A minibinder for 5-formyltetrahydrofolate cyclo-ligase

Our target is 5-formyltetrahydrofolate cyclo-ligase from Eggerthellaceae.

Here is its sequence: MAARDAIPATDRAARSQALCKRLANQVLRGAAHGSALTVAVYAAMRSEVDLDAFVRALYAANARACFPAMVPDLQQGASKRSVMAFFSVPEGRYATARAAVLRHPLRVFDPATLAQLGLAPVEPSAFDAVAVPLVAFDDANRRLGYGGGNYDRFLPRLRKDCQVIGVAFREQQVPRVPCEPHDLPLDAVMVG

And here is the starting binder: GAEETKELIREIFLDLAEKYPGDYDAMFEEFEKIAEELGLESEENFNIFLRFVVDYILEKEEQ

Predicted structure:
Amino acid sequence: MAARDAIPATDRAARSQALCKRLANQVLRGAAHGSALTVAVYAAMRSEVDLDAFVRALYAANARACFPAMVPDLQQGASKRSVMAFFSVPEGRYATARAAVLRHPLRVFDPATLAQLGLAPVEPSAFDAVAVPLVAFDDANRRLGYGGGNYDRFLPRLRKDCQVIGVAFREQQVPRVPCEPHDLPLDAVMVG
Amino acid sequence: GAEETKELIREIFLDLAEKYPGDYDAMFEEFEKIAEELGLESEENFNIFLRFVVDYILEKEEQ
Repeated sequence: MAARDAIPATDRAARSQALCKRLANQVLRGAAHGSALTVAVYAAMRSEVDLDAFVRALYAANARACFPAMVPDLQQGASKRSVMAFFSVPEGRYATARAAVLRHPLRVFDPATLAQLGLAPVEPSAFDAVAVPLVAFDDANRRLGYGGGNYDRFLPRLRKDCQVIGVAFREQQVPRVPCEPHDLPLDAVMVG
Repeated sequence: GAEETKELIREIFLDLAEKYPGDYDAMFEEFEKIAEELGLESEENFNIFLRFVVDYILEKEEQ
């Protein structure tokens, strides 16, 4: 159980909204100068920082908001059978996709069904910014994820100029995140 | 068999769509509970239910 579960729900909502304003200011700086941004986000589960206000800011700026979903891994020799991929979600589809797909991070979806819903896959090299969910973080910006290693496999595939920002409540900070020698700390963690 | 399972999932979908029209969060939450109770909790069965929901969404948008 995470310390963020102890935060009252109304406080989490208000702190999430304030964090989303700061995140939008940082990510969308300069965006109006002729390039639509492609941004990876997540749909909050339970007590995570709720990025809904940030997603709405992305749509208002004509940026692509992209969400993770597990799909079958069709690569030959893959032992897991599923892989995390990101899918752009049109504004008009956001409410239904959130309910049907985005809030189910461990479900493995049929890609044809996602395509019928209007969700299009996005390659990691297309991202200009990524908001990274985490369970805990420390002063060295190491993060503890949800297991499975999906972000650990995703993050190295990003461009060097992609902004990679962990999002967390203060209560998720710990003295030290256990790490392996190959774990990469985040460039930044935005704390609400 | 598989045809009987798909028919059962369709019946569950129809009931949930009537009870929770347009409330997709509720439909999926209730499907997960019903699936656990009936021994239907599998990725295959979830994707069968999802396809009924997506077809429903697309049909409503055409009207």

Every structure and effect on binding here is computed, a presumably sensible estimate rather than a measurement.

The first mutant puts aspartate in place of Glu32, on the binder's second helix, and glutamine in place of Glu43, on its third. Glu32 forms a salt bridge with the target's Arg107, and Glu43 rests against the target's Val108. Together the substitutions are predicted to be neutral, so we keep the starting design. Asp32 preserves the bridge, while Gln43 stays against Val108 and adds a hydrogen bond to its backbone, with no evident net benefit.

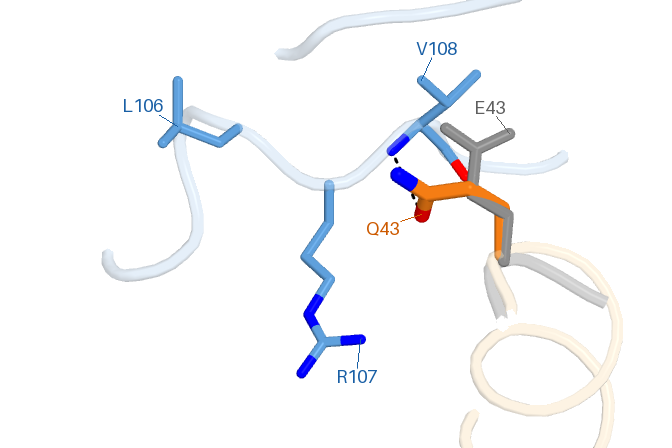
Glutamine (orange) in place of Glu43 (gray), with the target's Leu106, Arg107 and Val108 in blue. In every panel, a dashed line is a polar contact in that particular model; the discussion ignores those that don't recur across predictions.

Next, aspartate in place of Glu32 comes with tyrosine in place of Val54, a third-helix residue nestled against the target's Thr113, Gln116 and Leu117. This mutant ranks far lower. It cannot be placed reliably on the target, so we have no new contacts to inspect. The bulky tyrosine is the natural suspect, though it is not tested alone here.

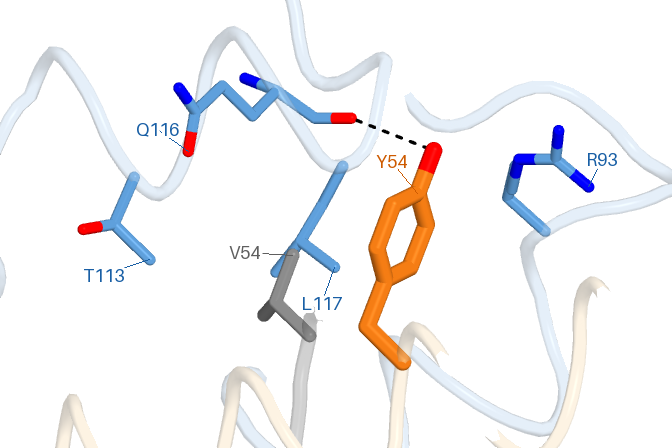
Tyrosine in place of Val54, with the target's Arg93, Thr113, Gln116 and Leu117.

Near the end of the third helix, the binder's Glu61 makes a salt bridge with the target's Arg93. Glutamine in place of Glu61 is predicted to weaken binding, and no dependable bound arrangement emerges. Glutamine is about the same size as glutamate, which suggests that the negative charge matters.

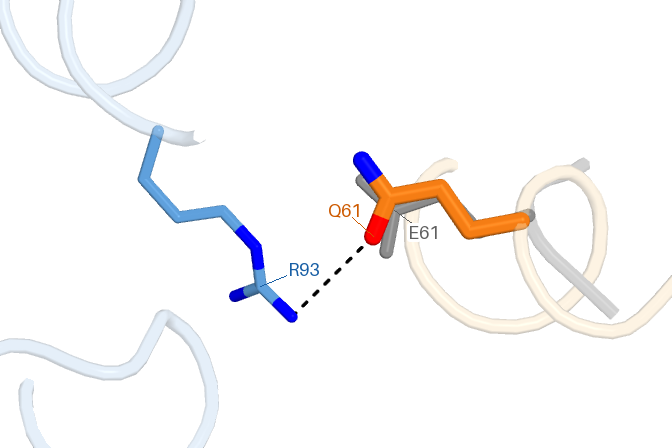
Glutamine in place of Glu61, with the target's Arg93.

One turn back, we have serine in place of Leu58, which only grazes the target's Arg93 and Gln116. The mutant ranks lower, and its position on the target is uncertain. Such light contacts explain little, but serine may cost the helix some stability or nonpolar surface.

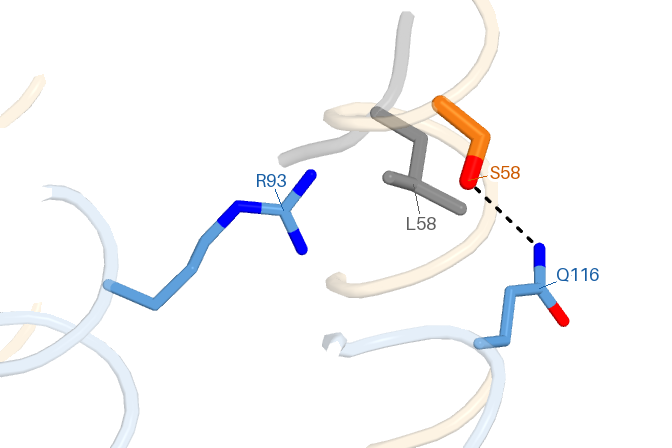
Serine in place of Leu58, with the target's Arg93 and Gln116.

Now consider lysine in place of Arg51, midway along the same helix. The arginine forms a salt bridge with the target's Asp110 and a hydrogen bond with its Thr113. This substitution is predicted to strengthen binding, and the mutant becomes the best design so far. Lysine gives up both interactions, instead lying against the target's Gln116 and hydrogen bonding to it. Perhaps its smaller charged tip fits this surface more easily.

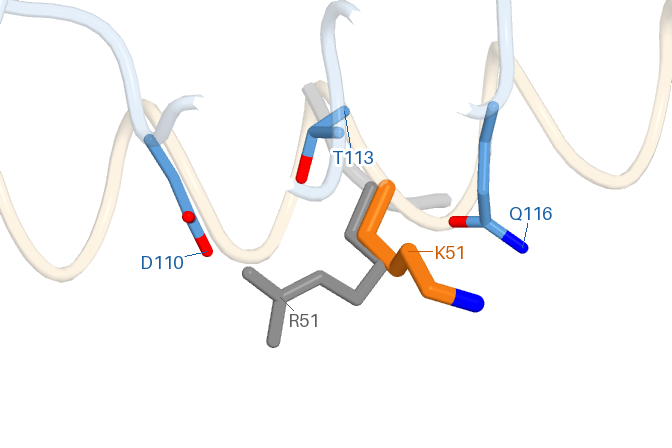
Lysine in place of Arg51, with the target's Asp110, Thr113 and Gln116.

To that design we add aspartate in place of Glu32, the partner of the target's Arg107, and valine in place of Leu50, which reaches from the third helix to the target's Phe109 and Thr113. The pair is predicted to be beneficial, and both carry forward. Asp32 keeps the salt bridge, and Val50 touches only Phe109. Elsewhere, the binder's Glu43 gains a bridge to Arg107, and its Asp25 leaves the target's Ala99. Shorter side chains may let the helices settle differently, but we cannot credit either substitution alone.

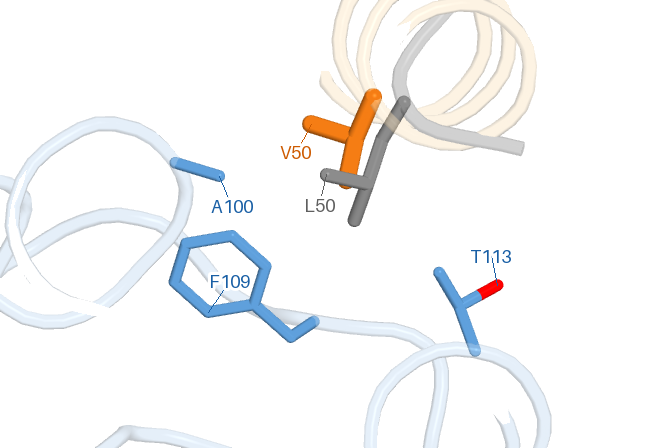
Valine in place of Leu50, with the target's Ala100, Phe109 and Thr113.

In this background we try tyrosine in place of Val54, which still meets the target's Thr113, Gln116 and Leu117. The mutant ranks about level with the best design so far, so valine stays. The ring reaches the target's Thr96, Ala97, Ala100 and Leu117, and hydrogen bonds to the Leu117 backbone, while the binder's Asp55 loses its hydrogen bond to Gln116. Gains and losses may cancel. This mutant differs from the earlier tyrosine mutant only at positions 50 and 51, so tolerance for the ring seems to depend on those neighbours.

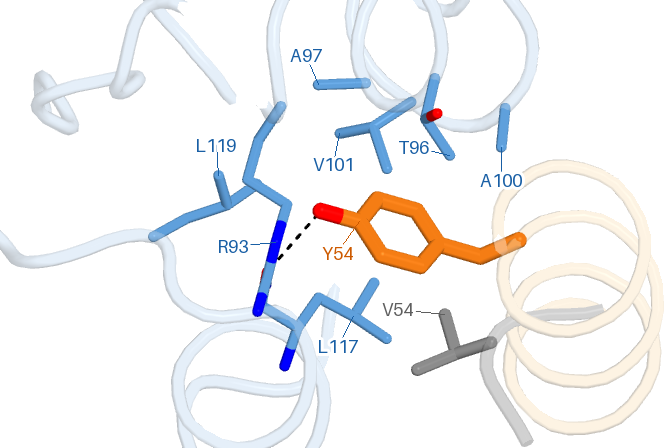
Tyrosine in place of Val54, with target residues including Thr96, Ala97, Ala100 and Leu117.

Early in the third helix, the binder's Phe46 lies against the target's Arg107 and Phe109. Tyrosine in place of Phe46 adds a hydroxyl, and the predicted effect is deleterious. The tyrosine keeps those contacts and hydrogen bonds to the target's His104, Arg107 and Ala100 backbone. However, the binder's Phe28 loses touch with His104, and its Glu43 loses both the Arg107 bridge and a hydrogen bond to the target's Val108 backbone. The new bonds apparently do not repay what they displace.

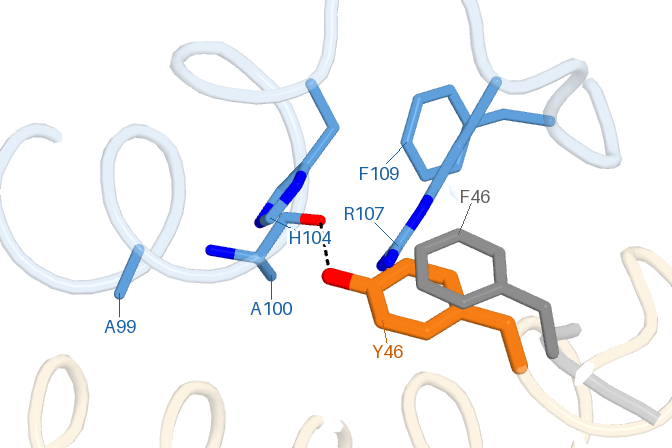
Tyrosine in place of Phe46, with target residues including Ala100, His104, Arg107 and Phe109.

What about tryptophan in place of Glu61, the partner of the target's Arg93? Binding is predicted to weaken greatly. The salt bridge disappears, and the large ring finds no lasting contact. As with glutamine, losing the charge is a likely cause.

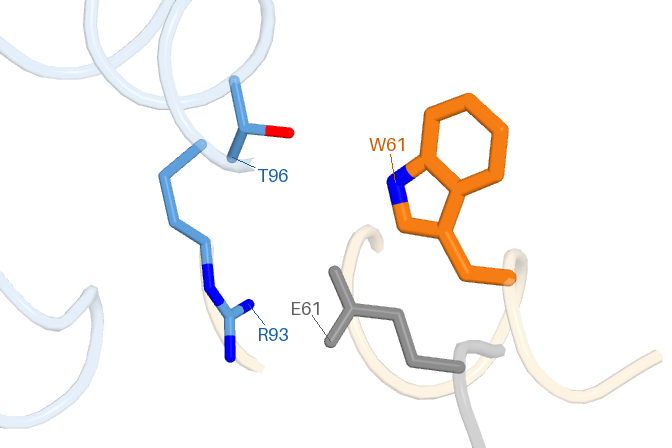
Tryptophan in place of Glu61, with the target's Arg93 and Thr96.

The next mutant has leucine in place of Lys51, which in the best design so far only brushes the target's Thr113 and Gln116. It ranks lower. Leucine hardly reaches Gln116, and despite some new contacts elsewhere, the binder's Glu43 loses its polar links to the target's Arg107 and Val108. A nonpolar side chain may be poorly suited to this polar patch.

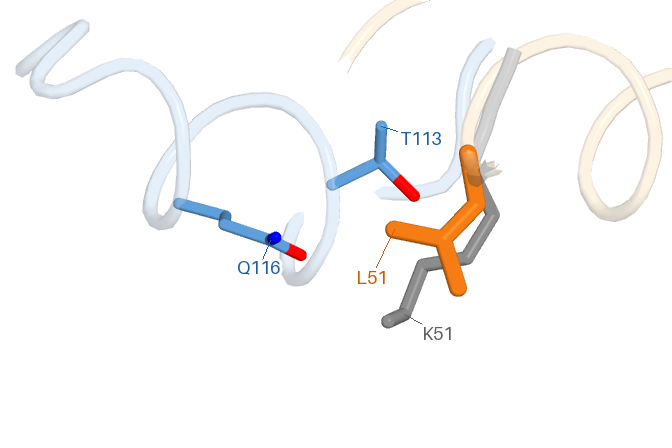
Leucine in place of Lys51, with the target's Thr113 and Gln116.

Further along the third helix, we put histidine in place of Ile57, which sits against the target's Thr96. This is predicted to be deleterious. Histidine keeps the contact and adds a hydrogen bond to Thr96, while the binder's Val54 slips off the target's Thr113. One bond may not cover the cost of taking a polar ring out of water.

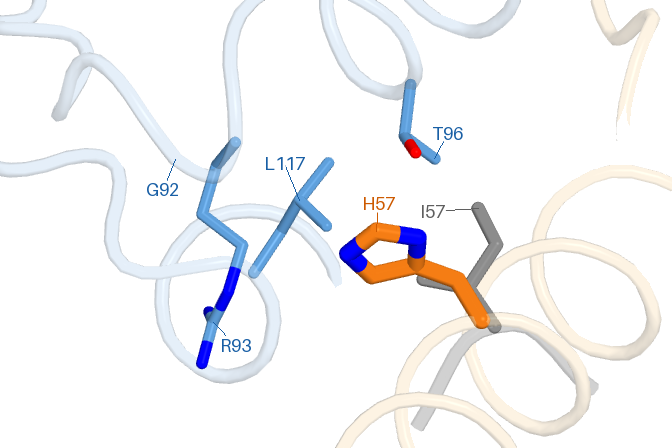
Histidine in place of Ile57, with the target's Gly92, Arg93, Thr96 and Leu117.

We return to glutamine in place of Glu43, this time alone. The glutamate now has a salt bridge to the target's Arg107 and a hydrogen bond to its Val108 backbone. The substitution is predicted to weaken binding. Gln43 touches both residues but makes neither bond, and the binder's Asn47 loses its hydrogen bond to the target's Asp110 backbone. In the first mutant there was no bridge at position 43 to lose, which may explain the difference.

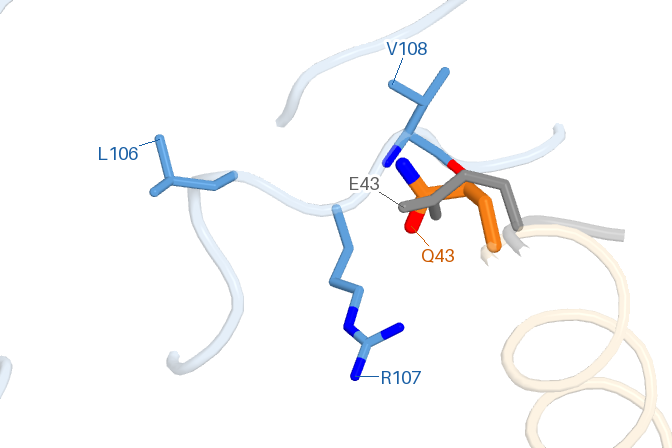
Glutamine in place of Glu43, with the target's Leu106, Arg107 and Val108.

Now take tyrosine in place of Lys51, at that light contact with the target's Thr113 and Gln116. The mutant ranks lower. The ring merely skims the same residues, while the binder's Val54 and Asp55 both lose their hold on Gln116. Its bulk probably disturbs these neighbours.

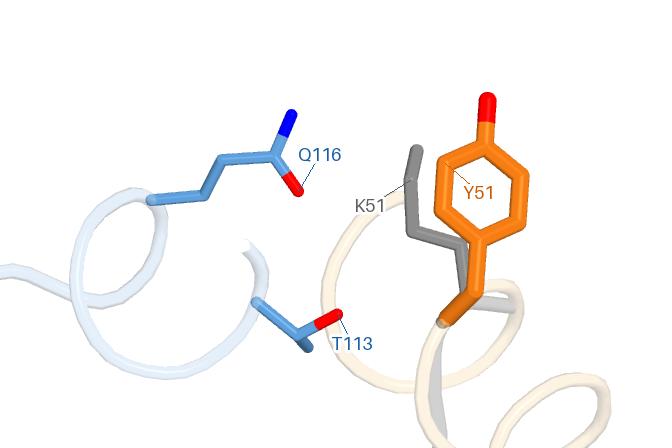
Tyrosine in place of Lys51, with the target's Thr113 and Gln116.

Leucine in place of Ile57 moves a methyl branch in the side chain facing the target's Thr96. Binding is predicted to strengthen greatly, making this the best design so far. Leucine still rests on Thr96. The binder's Glu43, Asn47 and Leu58 gain packing against the target's Val108, Asp110 and Arg93, respectively, although Glu43 loses its backbone hydrogen bond. These shifts do not fully explain so large an effect, but leucine's shape and greater preference for helices may seat the third helix better.

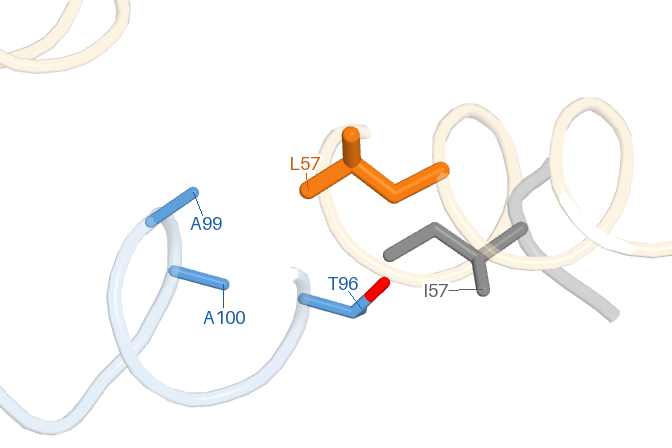
Leucine in place of Ile57, with the target's Thr96, Ala99 and Ala100.

From there we combine valine in place of Phe46 with leucine in place of Val54. Phe46 covers the target's Arg107 and Phe109, and Val54 its Thr113, Gln116 and Leu117. This mutant ranks far lower and yields no trustworthy complex. Removing the ring could leave a gap, and enlarging position 54 could cause crowding, but we cannot separate the two.

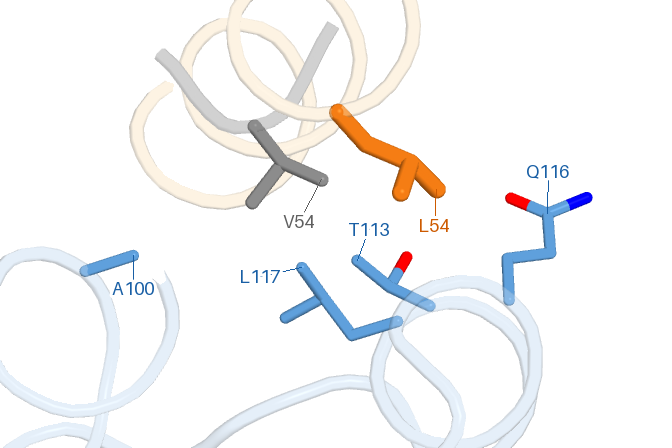
Leucine in place of Val54, with the target's Ala100, Thr113, Gln116 and Leu117.

Another pair puts glutamate in place of Leu14, on the first helix, and lysine in place of Glu62, at the end of the third. Neither original residue has a steady contact with the target. The predicted effect is neutral, and the pair is not kept. The new side chains also make no lasting contact, which probably explains why.

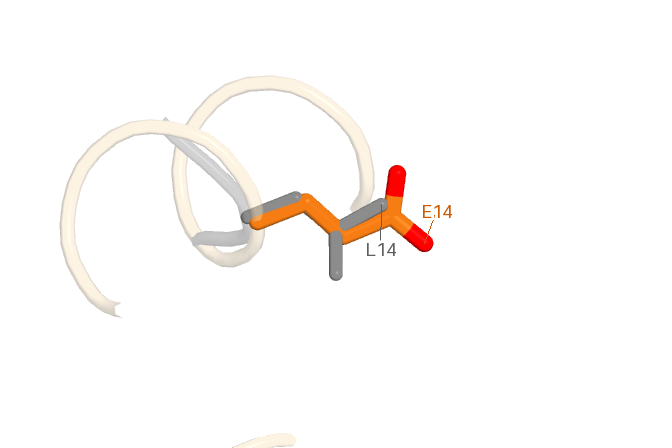
Glutamate in place of Leu14, with no target residue near enough to be drawn.

The best design overall therefore carries Asp32, Val50, Lys51 and Leu57. It ranks far higher than the start, and its interface is predicted with confidence.

Here is its sequence: GAEETKELIREIFLDLAEKYPGDYDAMFEEFDKIAEELGLESEENFNIFVKFVVDYLLEKEEQ

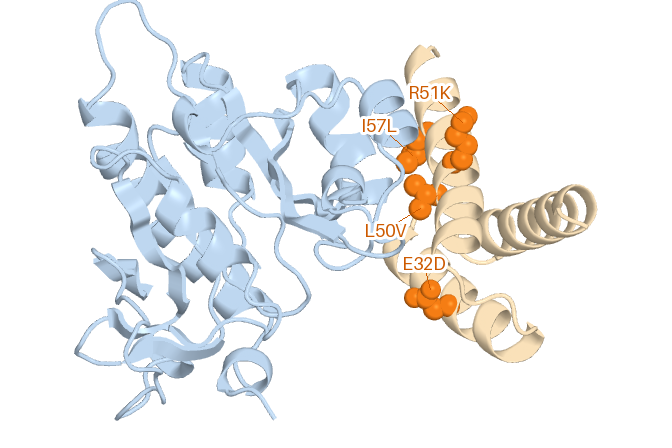
The whole final complex, with the target in pale blue, the binder in pale orange and the side chains that differ from the start as orange spheres.

So what does this target want from a binder? The predictions favor a nonpolar face along the binder's third helix: phenylalanine at 46 and valine at 50 against the target's Phe109, valine at 54 and leucine at 58 against its Leu117, and especially leucine at 57 against its Thr96. The binder's Tyr24, Phe28 and Val53, never varied here, extend that face over the target's Ala99 and Ala100.

Around it, the predictions favor acidic side chains facing the target's arginines: glutamate at 61 for Arg93, and an acid at 32 for Arg107. Glutamate is also preferred at 43, although its listed role in the final model is packing against the target's Val108, and lysine ranks highest of the residues tried at 51. Two other unvaried binder residues add polar contacts, Asp25 with the target's Arg103 and Asn47 with its loop backbone.

The predictions argue against removing the charge at 61, placing polar residues at 57 or 58, adding a hydroxyl at 46, or shrinking 46 while enlarging 54. They also caution against choosing a side chain simply for an extra hydrogen bond, since its fit with its neighbours appears to matter more.